# Replacements in a nanobody against a TACK group aspartyl protease

The target is an aspartyl protease from the TACK group.

Target sequence: MVRCMGFAKAKFKVVGDKGSLEGTAIADTGSLMSVIDEILVDKLGLKYTGRALELTTLSGEEITSNEALINAFEVEGERLVSERVAICKLPNNVKEKLRAMGAHEQVIIGVITLEAAGLTVNPLKGRLEKVGWLTL

Starting nanobody (VHH), numbered sequentially along the chain: QVQLQESGGGLVQPGGSLRLSCAASGSILRINIMGWYRQTPGNQRELVATITSGGSTNYADSLKGRFTISRENAENTVYLQMNSLKPEDTAIYYCKYQGIGNIGLSFLYWGQGTQVTVSS

Predicted starting complex, target first:
């Protein structure tokens, strides 16, 4: 049984120095930062900041990760410049889960990115909603 | 991002007690694990205790019930009560935060550490 709470699919675009990538990714309210598979770093020309990050799997396996800057990160039409993301080699089981959800297997959108974009996940509907910058 | 602030360390005589605090701030996920690790010079950090946001605890076997971890979720703060302190408990104590990711990845964050010194 696939857990659907805390997930939403989102249209995204990642823009680096050498190119861009767009598609549909999973937004995961359980991921603090957005995560991009390291295979995309050279392809898109992403820039490491020099900050090391620590990630772990559910089984406790440590994953080496480094922070990178993205020139622009668009999520559901909300454009963020100079967004910081985590780069790692995504585990195969994570990629399989992303594929099974019909999403891009190399990009996960995290909470910090959603907050910067003014978006939140509606857990009942499994989709992103704009948090009111015009609060009525 | 998550920032952790430890406090409560210091100098104490053998047999004494200290209470460490660690306050987490920033983008705190509701489902998380926080805990304490300690480190002496030249050695790796070792587990002291962890506590989930649901209240489940885990302790290093060597502490034999002398240490108790607790948390206050409203303030995202965890505590370590250390009783019957011995010179071998002298170490830097680090707070750790781990958010629980839905897709199977979690970010880990560490505090700067607080010194505990047990000597007569």
């Amino acid at each position: 049984m696939v857990r659907c709470m805390g997930f939403a699919k989102a249209k995204f675009k990642v823009v680096g120095d050498k190119g861009s990538l767009e598609g549909t990714a999973i937004a995961d309210t359980g991921s603090l930062m957005s995560v991009i598979d390291e295979i995309l770093v050279d392809k898109l020309g992403l820039k490491y900041t020099g900050r090391a990050l620590e990630l772990t799997t559910l089984s406790g396996e440590e994953i080496t990760s480094n922070e990178a800057l993205i020139n622009a990160f668009e999520v559901e039409g909300e454009r963020l410049v100079s967004e910081r993301v985590a780069i790692c080699k995504l585990p195969n089981n994570v990629k399989e889960k992303l594929r099974a959800m019909g999403a891009h297997e190399q990009v996960i959108i995290g909470v910090i990115t959603l907050e910067a974009a003014g978006l939140t996940v509606n857990p009942l509907k499994g989709r992103l909603e704009k948090v009111g910058w015009l609060t009525l | 991002q998550v920032q952790l602030q430890e406090s409560g360390g210091g100098l104490v005589q053998p047999g004494g007690s200290l209470r460490l605090s660690c306050a987490a701030s920033g983008s705190i996920l509701r489902i998380n694990i926080m805990g304490w690790y300690r480190q002496t010079p030249g050695n790796q950090r070792e587990l002291v205790a962890t506590i989930t946001s649901g209240g489940s605890t885990n302790y290093a076997d060597s502490l034999k019930g002398r240490f108790t971890i607790s948390r206050e979720n409203a303030e995202n703060t965890v505590y370590l009560q250390m009783n019957s302190l011995k010179p071998e408990d002298t170490a830097i104590y680090y707070c750790k935060y781990q958010g629980i990711g839905n897709i199977g990845l979690s970010f880990l964050y560490w505090g700067q550490g607080t010194q505990v010194t047990v000597s007569s």

All structures and effects on binding described here are computational predictions, and none has been measured.

## S106D

Predicted affinity for the target after S106D is essentially unchanged. Ser106, in the binder's CDR3, makes a main-chain hydrogen bond with the backbone of Thr56, on a strand of the target, and Asp106 keeps it. That bond needs no particular side chain, which may be why aspartate is tolerated.

Nearby, binder Gly104 loses its backbone bond to target Leu58 and binder Ile103 stops resting against target Asp28, at no evident cost. The starting sequence remains the working design.

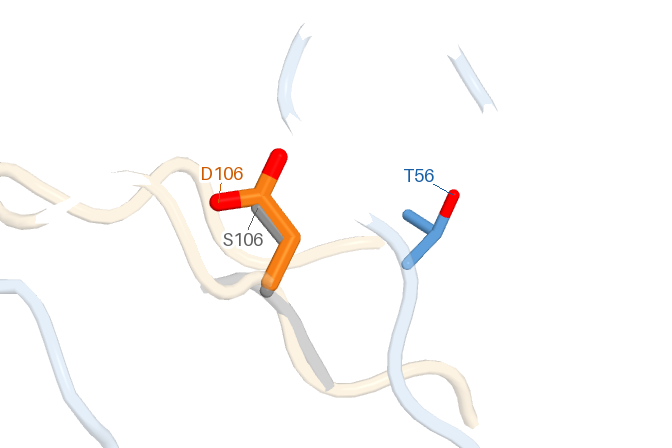
S106D beside target Thr56, with the old side chain in gray, the new one in orange and the target in blue. Here and below, any dashes link polar atoms that lie close in one sampled model; only those that persist from model to model count as bonds in the text.

## N102H

With N102H, the binder is predicted to outperform the working design. Asn102 in CDR3 lies against target Phe7 and Asp28, and hydrogen bonds to Asp28 through both its backbone and its side chain. His102 gives up the side-chain bond, keeps the rest and extends to target Gly6.

The ring may cover this patch well enough to outweigh the lost bond, although other contacts shift too. Binder Leu29 reaches target Val111, binder Ile103 trades packing against target Phe7 and Asp28 for Ile108, and binder Leu105 leaves target Pro91. N102H is carried forward.

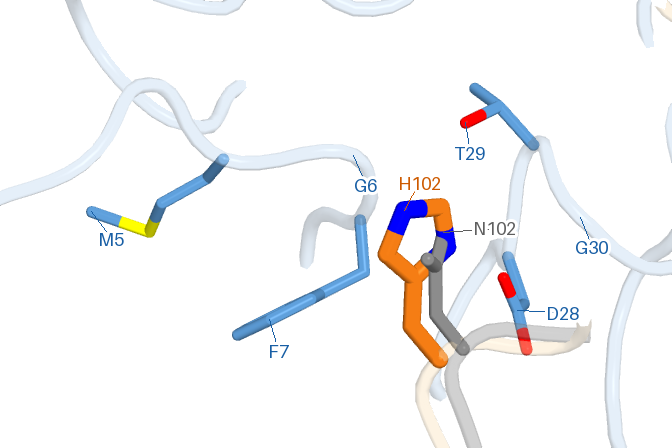
N102H with target Gly6, Phe7, Asp28 and their neighbours.

## K96T

With K96T present, the binder's hold on the target is expected to loosen sharply. Position 96 is at the base of CDR3, and neither lysine nor threonine makes a lasting contact with the target, so direct contacts do not explain the loss.

Elsewhere, binder Gln1 stops packing against target Arg51, binder Gln98 swaps packing for a hydrogen bond at target Thr56, and binder Ile103 picks up target Ile26 and Asp28. Lys96 may support the loop's shape or offer a favorable charge near target Glu62, but both ideas are conjecture. The working design keeps lysine.

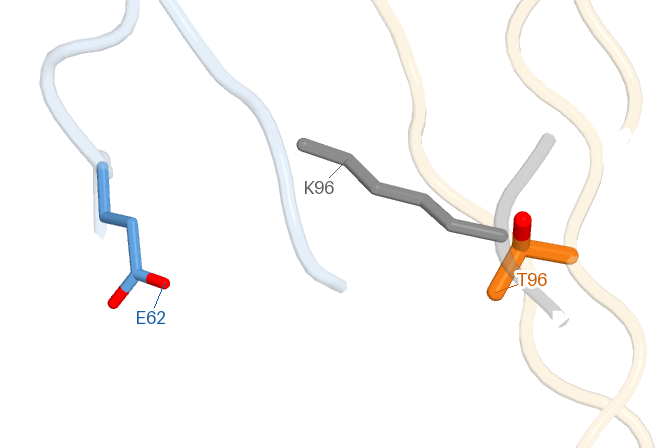
K96T shown with target Glu62.

## L108P

Set against the working design, the L108P variant is computed to bind worse. Leu108 in CDR3 pairs its backbone with that of target Glu54 and lies across the target strand residues Glu54, Leu55, Thr56 and Glu62. Pro108 touches only Glu54, and the hydrogen bond is gone.

Proline has no amide hydrogen to donate and fits poorly in a paired strand, so it probably costs both the pairing and the side-chain coverage. Binder Gln1, Leu29 and Gln98 also lose some packing. Leu108 stays.

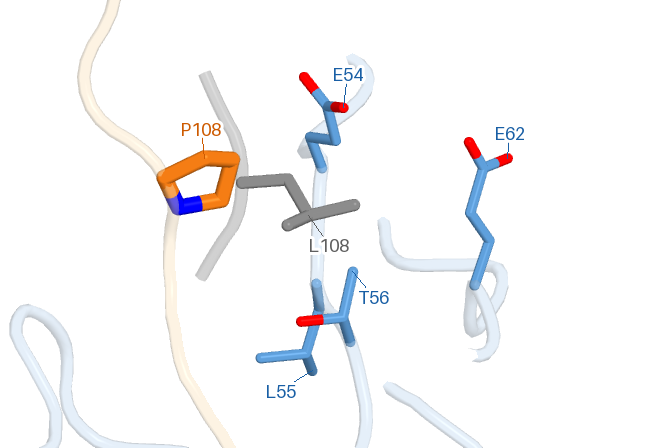
L108P alongside target Glu54, Leu55, Thr56 and Glu62.

## S27D

Under S27D, the modelled interface becomes stronger. Ser27 in the binder's CDR1 touches Leu32 in a target loop. Asp27 keeps that contact and also reaches Ile112 in a target helix.

No salt bridge or hydrogen bond appears, and both partners are hydrophobic, so the gain cannot readily be assigned to the charge. The extra reach of aspartate may help, though it is a thin explanation. S27D joins N102H in the working design.

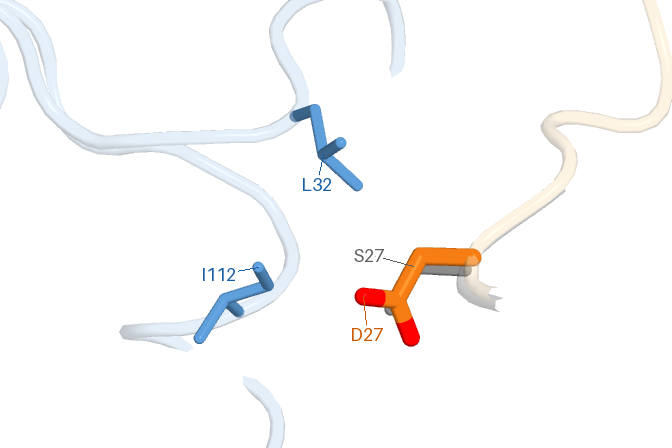
S27D with target Leu32 and Ile112.

## L108Y

The L108Y replacement compromises predicted affinity. Like leucine, Tyr108 in CDR3 holds the backbone bond to target Glu54 and the contacts with Glu54, Thr56 and Glu62. It also touches target Leu55 and hydrogen bonds to Glu62, while binder Ile103 gains target Ile26, Asp28 and Met101.

From the contacts alone one would expect an improvement. Perhaps the large ring fits this strand surface less comfortably, or the new bond fails to repay the cost of removing water from the polar groups. The replacement is dropped.

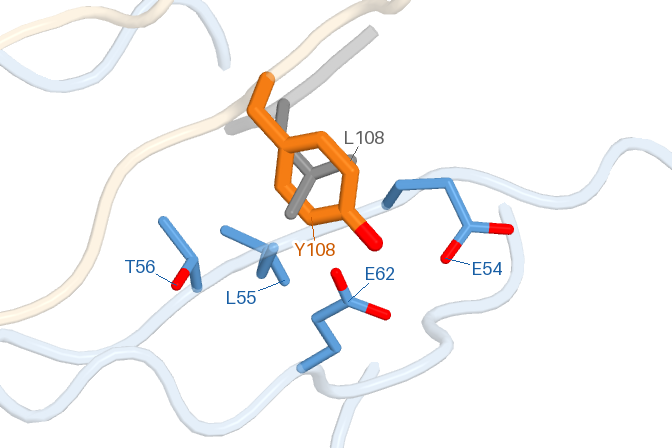
L108Y against target Glu54, Leu55, Thr56 and Glu62.

## I103L

After I103L, computed affinity is about the same. Ile103 in CDR3 bonds through its backbone to target Asp28 and sets its side chain against Leu98 and Ile108, where a target helix and strand form a hydrophobic patch. Leu103 preserves all of this and adds target Met101.

Binder Leu105 regains target Pro91, while binder His102 loses a backbone hydrogen bond with target Lys97. The patch seems to accept either aliphatic isomer. With no clear gain, the working design keeps Ile103.

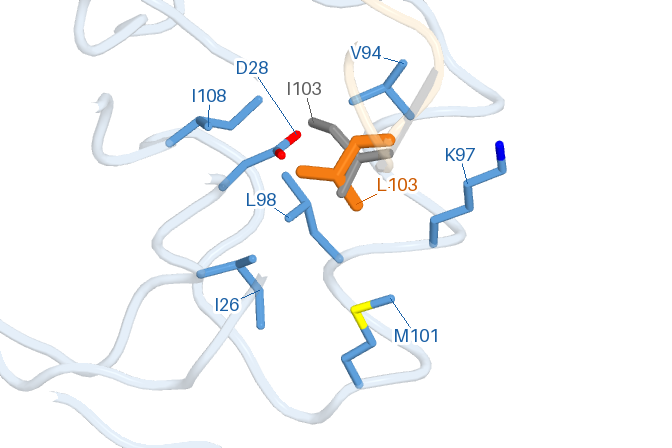
I103L among target residues including Asp28, Leu98, Met101 and Ile108.

## S106N

The binder carrying S106N is predicted to underperform the working design. Asn106 keeps the CDR3 backbone bond to target Thr56 and adds no contact of its own. Binder Ile103 again gains target Ile26, Asp28 and Met101, as it does with L108Y, so that shift is no sign of a better design.

The contacts leave the loss unexplained. Size alone is unlikely to account for it, since the similarly sized aspartate is tolerated, albeit in the starting sequence. Ser106 is retained.

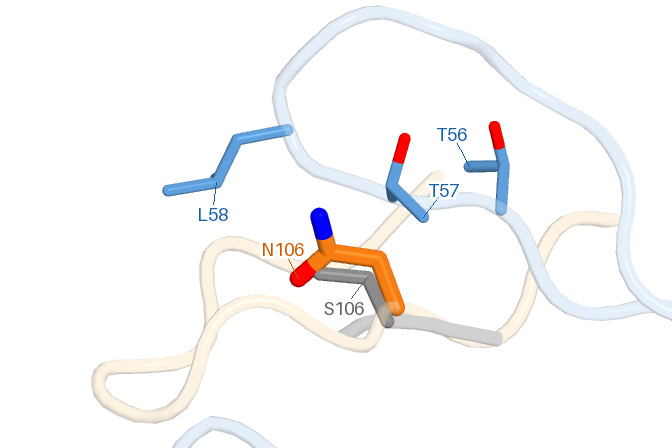
S106N beside target Thr56, Thr57 and Leu58.

## L108R

With L108R in place, the binder's grip is expected to loosen. Arg108 keeps the CDR3 backbone pairing with target Glu54 and forms salt bridges to target Glu54 and Glu62. It still lies against Glu62, but gives up leucine's packing against Glu54 and Thr56.

Arginine looks like a natural partner for these glutamates. Surface salt bridges compete with water, however, and here they may be worth less than the fit of a compact nonpolar side chain. Leucine remains in the working design.

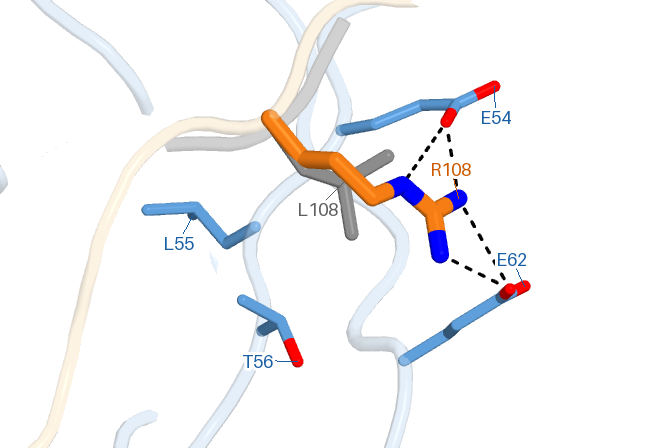
L108R with target Glu54, Leu55, Thr56 and Glu62.

## I103N

The I103N variant is computed to bind far worse than the working design. Ile103 ties CDR3 to target Asp28 through its backbone and to target Leu98 and Ile108 through its side chain. With asparagine, the prediction gives no reliable placement, so there are no new contacts to interpret.

Asparagine is not far in size from the tolerated leucine, which points to polarity as the likely problem. An amide in this hydrophobic patch would shed water and find few partners in return. The variant is set aside.

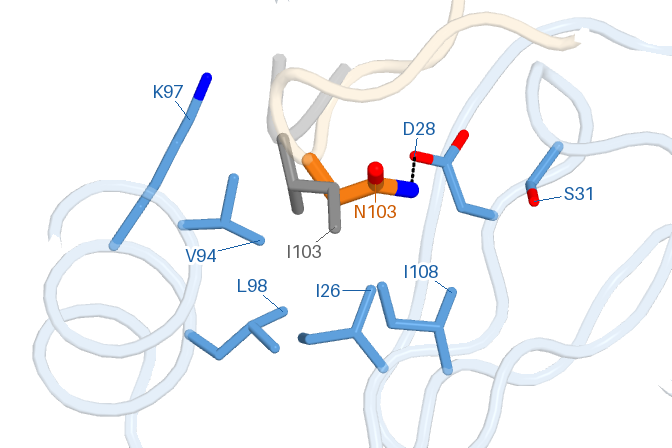
I103N with target residues including Ile26, Asp28, Val94, Leu98 and Ile108.

## L29T

L29T makes the predicted interface much weaker. Leu29 in the binder's CDR1 spans target Gly30, in a loop, and Val111, in a helix. Thr29 loses both and touches target Leu32 instead, and binder Leu108 comes away from target Glu62.

Threonine is shorter, more polar and branched close to the backbone, so it probably cannot fill the space that leucine bridges. Leu29 is kept.

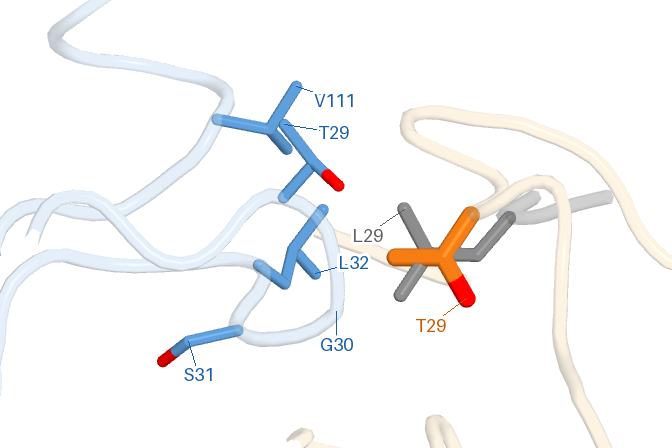
L29T near target Thr29, Gly30, Ser31, Leu32 and Val111.

## L108H

The L108H replacement severely compromises modelled affinity. His108 in CDR3 retains the backbone bond to target Glu54, lies against Glu54, Leu55 and Thr56, and hydrogen bonds to Thr56, but it lacks leucine's contact with Glu62.

The changes spread well beyond the site. Binder His102 exchanges its bond with target Lys97 for one to the backbone of Gly30, binder Ile103 trades target Ile108 for Ile26, and binder Asp27 comes close to the like charge of target Glu115. These shifts may explain why the loss is so large. As with tyrosine and arginine, a new polar interaction does not make up for removing Leu108, which stays.

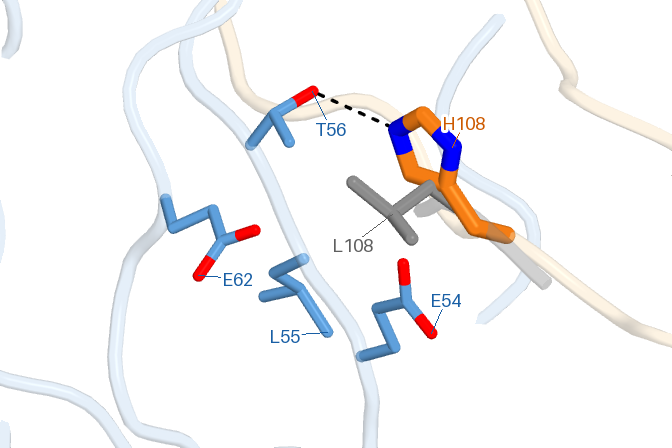
L108H beside target Glu54, Leu55, Thr56 and Glu62.

## I103V

Predicted affinity improves after I103V. Val103 in CDR3 keeps isoleucine's backbone bond to target Asp28 and its contacts with Leu98 and Ile108. Despite being smaller, it also touches target Met101.

Leucine reaches the same partners without a gain, so the Met101 contact cannot be the whole reason. A plausible reading is that the patch needs a nonpolar side chain and that compact valine settles into it most easily. I103V is carried forward with S27D and N102H.

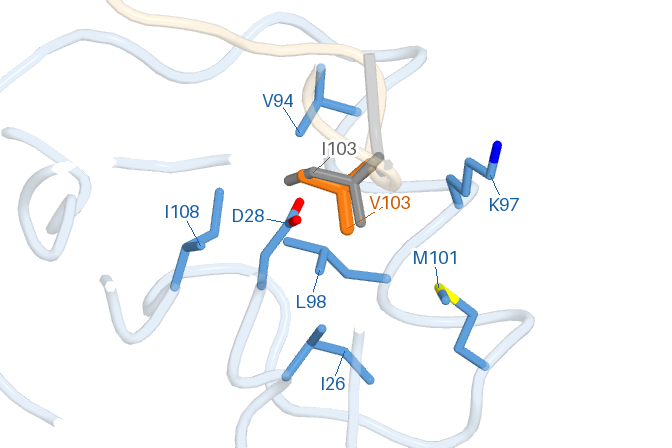
I103V among target residues including Asp28, Leu98, Met101 and Ile108.

## S106V

With S106V, the binder is predicted to fall far short of the working design. Val106 maintains the CDR3 backbone bond to target Thr56 and adds a contact with target Leu58. Its neighbour, binder Leu105, moves from target Leu55 to Val35, while binder Gln98 and Gln1 lose their packing against target Thr56 and Arg51, respectively.

A branched, nonpolar side chain here may disturb how this stretch of CDR3 sits on the target strand, at a cost the new contact cannot cover. The working design keeps serine.

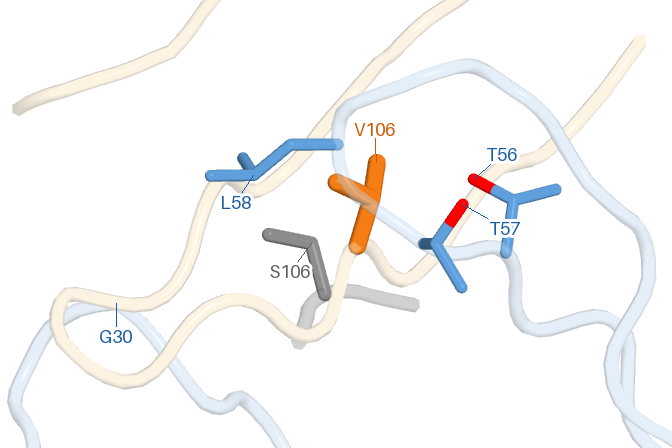
S106V with target Gly30, Thr56, Thr57 and Leu58.

## Y109E

Once Y109E is present, the binder's hold is expected to slacken greatly. Tyr109, at the end of CDR3, rests against target Leu32, whereas Glu109 only grazes it. Packing is also lost between binder Gln1 and target Arg51, and between binder Leu29 and target Val111.

The aromatic ring probably gives Leu32 a broad nonpolar cover that a flexible, charged side chain cannot supply. Tyr109 is retained.

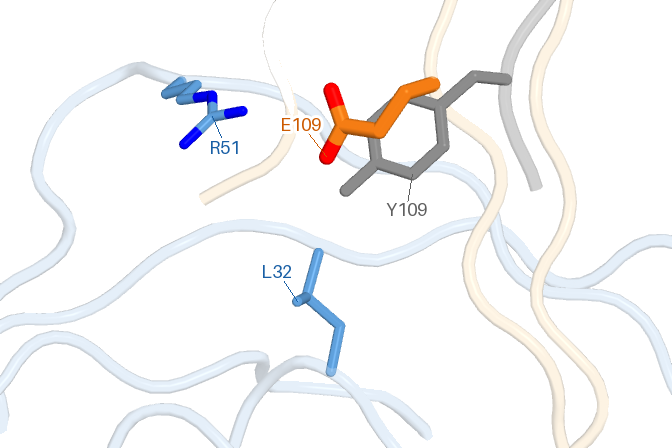
Y109E with target Leu32 and Arg51.

## The final design: S27D/N102H/I103V

The best design overall carries S27D/N102H/I103V. It is predicted to bind far better than the starting nanobody, and its interface is modelled with moderate confidence.

Final sequence: QVQLQESGGGLVQPGGSLRLSCAASGDILRINIMGWYRQTPGNQRELVATITSGGSTNYADSLKGRFTISRENAENTVYLQMNSLKPEDTAIYYCKYQGIGHVGLSFLYWGQGTQVTVSS

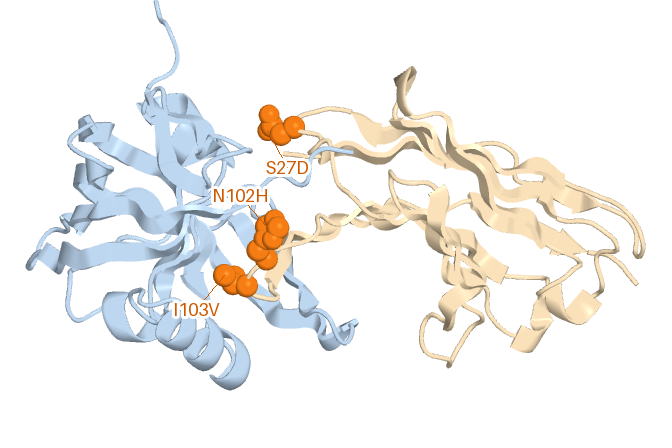
The whole final complex, with the target in pale blue, the binder in pale orange and the S27D/N102H/I103V side chains as orange spheres.

## What this target wants from a binder

The predictions favor a CDR3 that pairs along a target strand, with the backbones of binder Ser106 and Leu108 bonded to target Thr56 and Glu54. Hydrophobic side chains surround that pairing. Binder Leu105 meets target Leu55, binder Phe107 sits among target Ser31, Leu32, Met33, Val35, Leu55 and Ala86, and binder Tyr109 covers target Leu32. From the framework, Gln1 and Trp110 hydrogen bond to target Arg51 and Glu54, respectively. The roles of binder Gln1, Leu105, Phe107 and Trp110 rest on modelled contacts alone, since no variant replaces them.

Around target Asp28, the predictions favor histidine at binder position 102 and an aliphatic residue at 103, with valine the best of those tried against target Leu98, Met101 and Ile108. In CDR1 they favor leucine's nonpolar reach at 29 and aspartate over serine at 27. The latter preference remains poorly explained, as the contact with target Ile112 does not persist in the final complex. Binder position 106 does well with serine and tolerates aspartate, while 108 prefers leucine to every alternative tried.

The binder replacements predicted to hurt are asparagine at 103, threonine at 29 and glutamate at 109, all polar residues in place of nonpolar packing, along with asparagine or valine at 106 and proline, tyrosine, arginine or histidine at 108. Lys96 is also worth keeping, although it has no steady partner on the target. On this surface, the predictions generally favor a close nonpolar fit and intact backbone pairing over extra side-chain hydrogen bonds or salt bridges.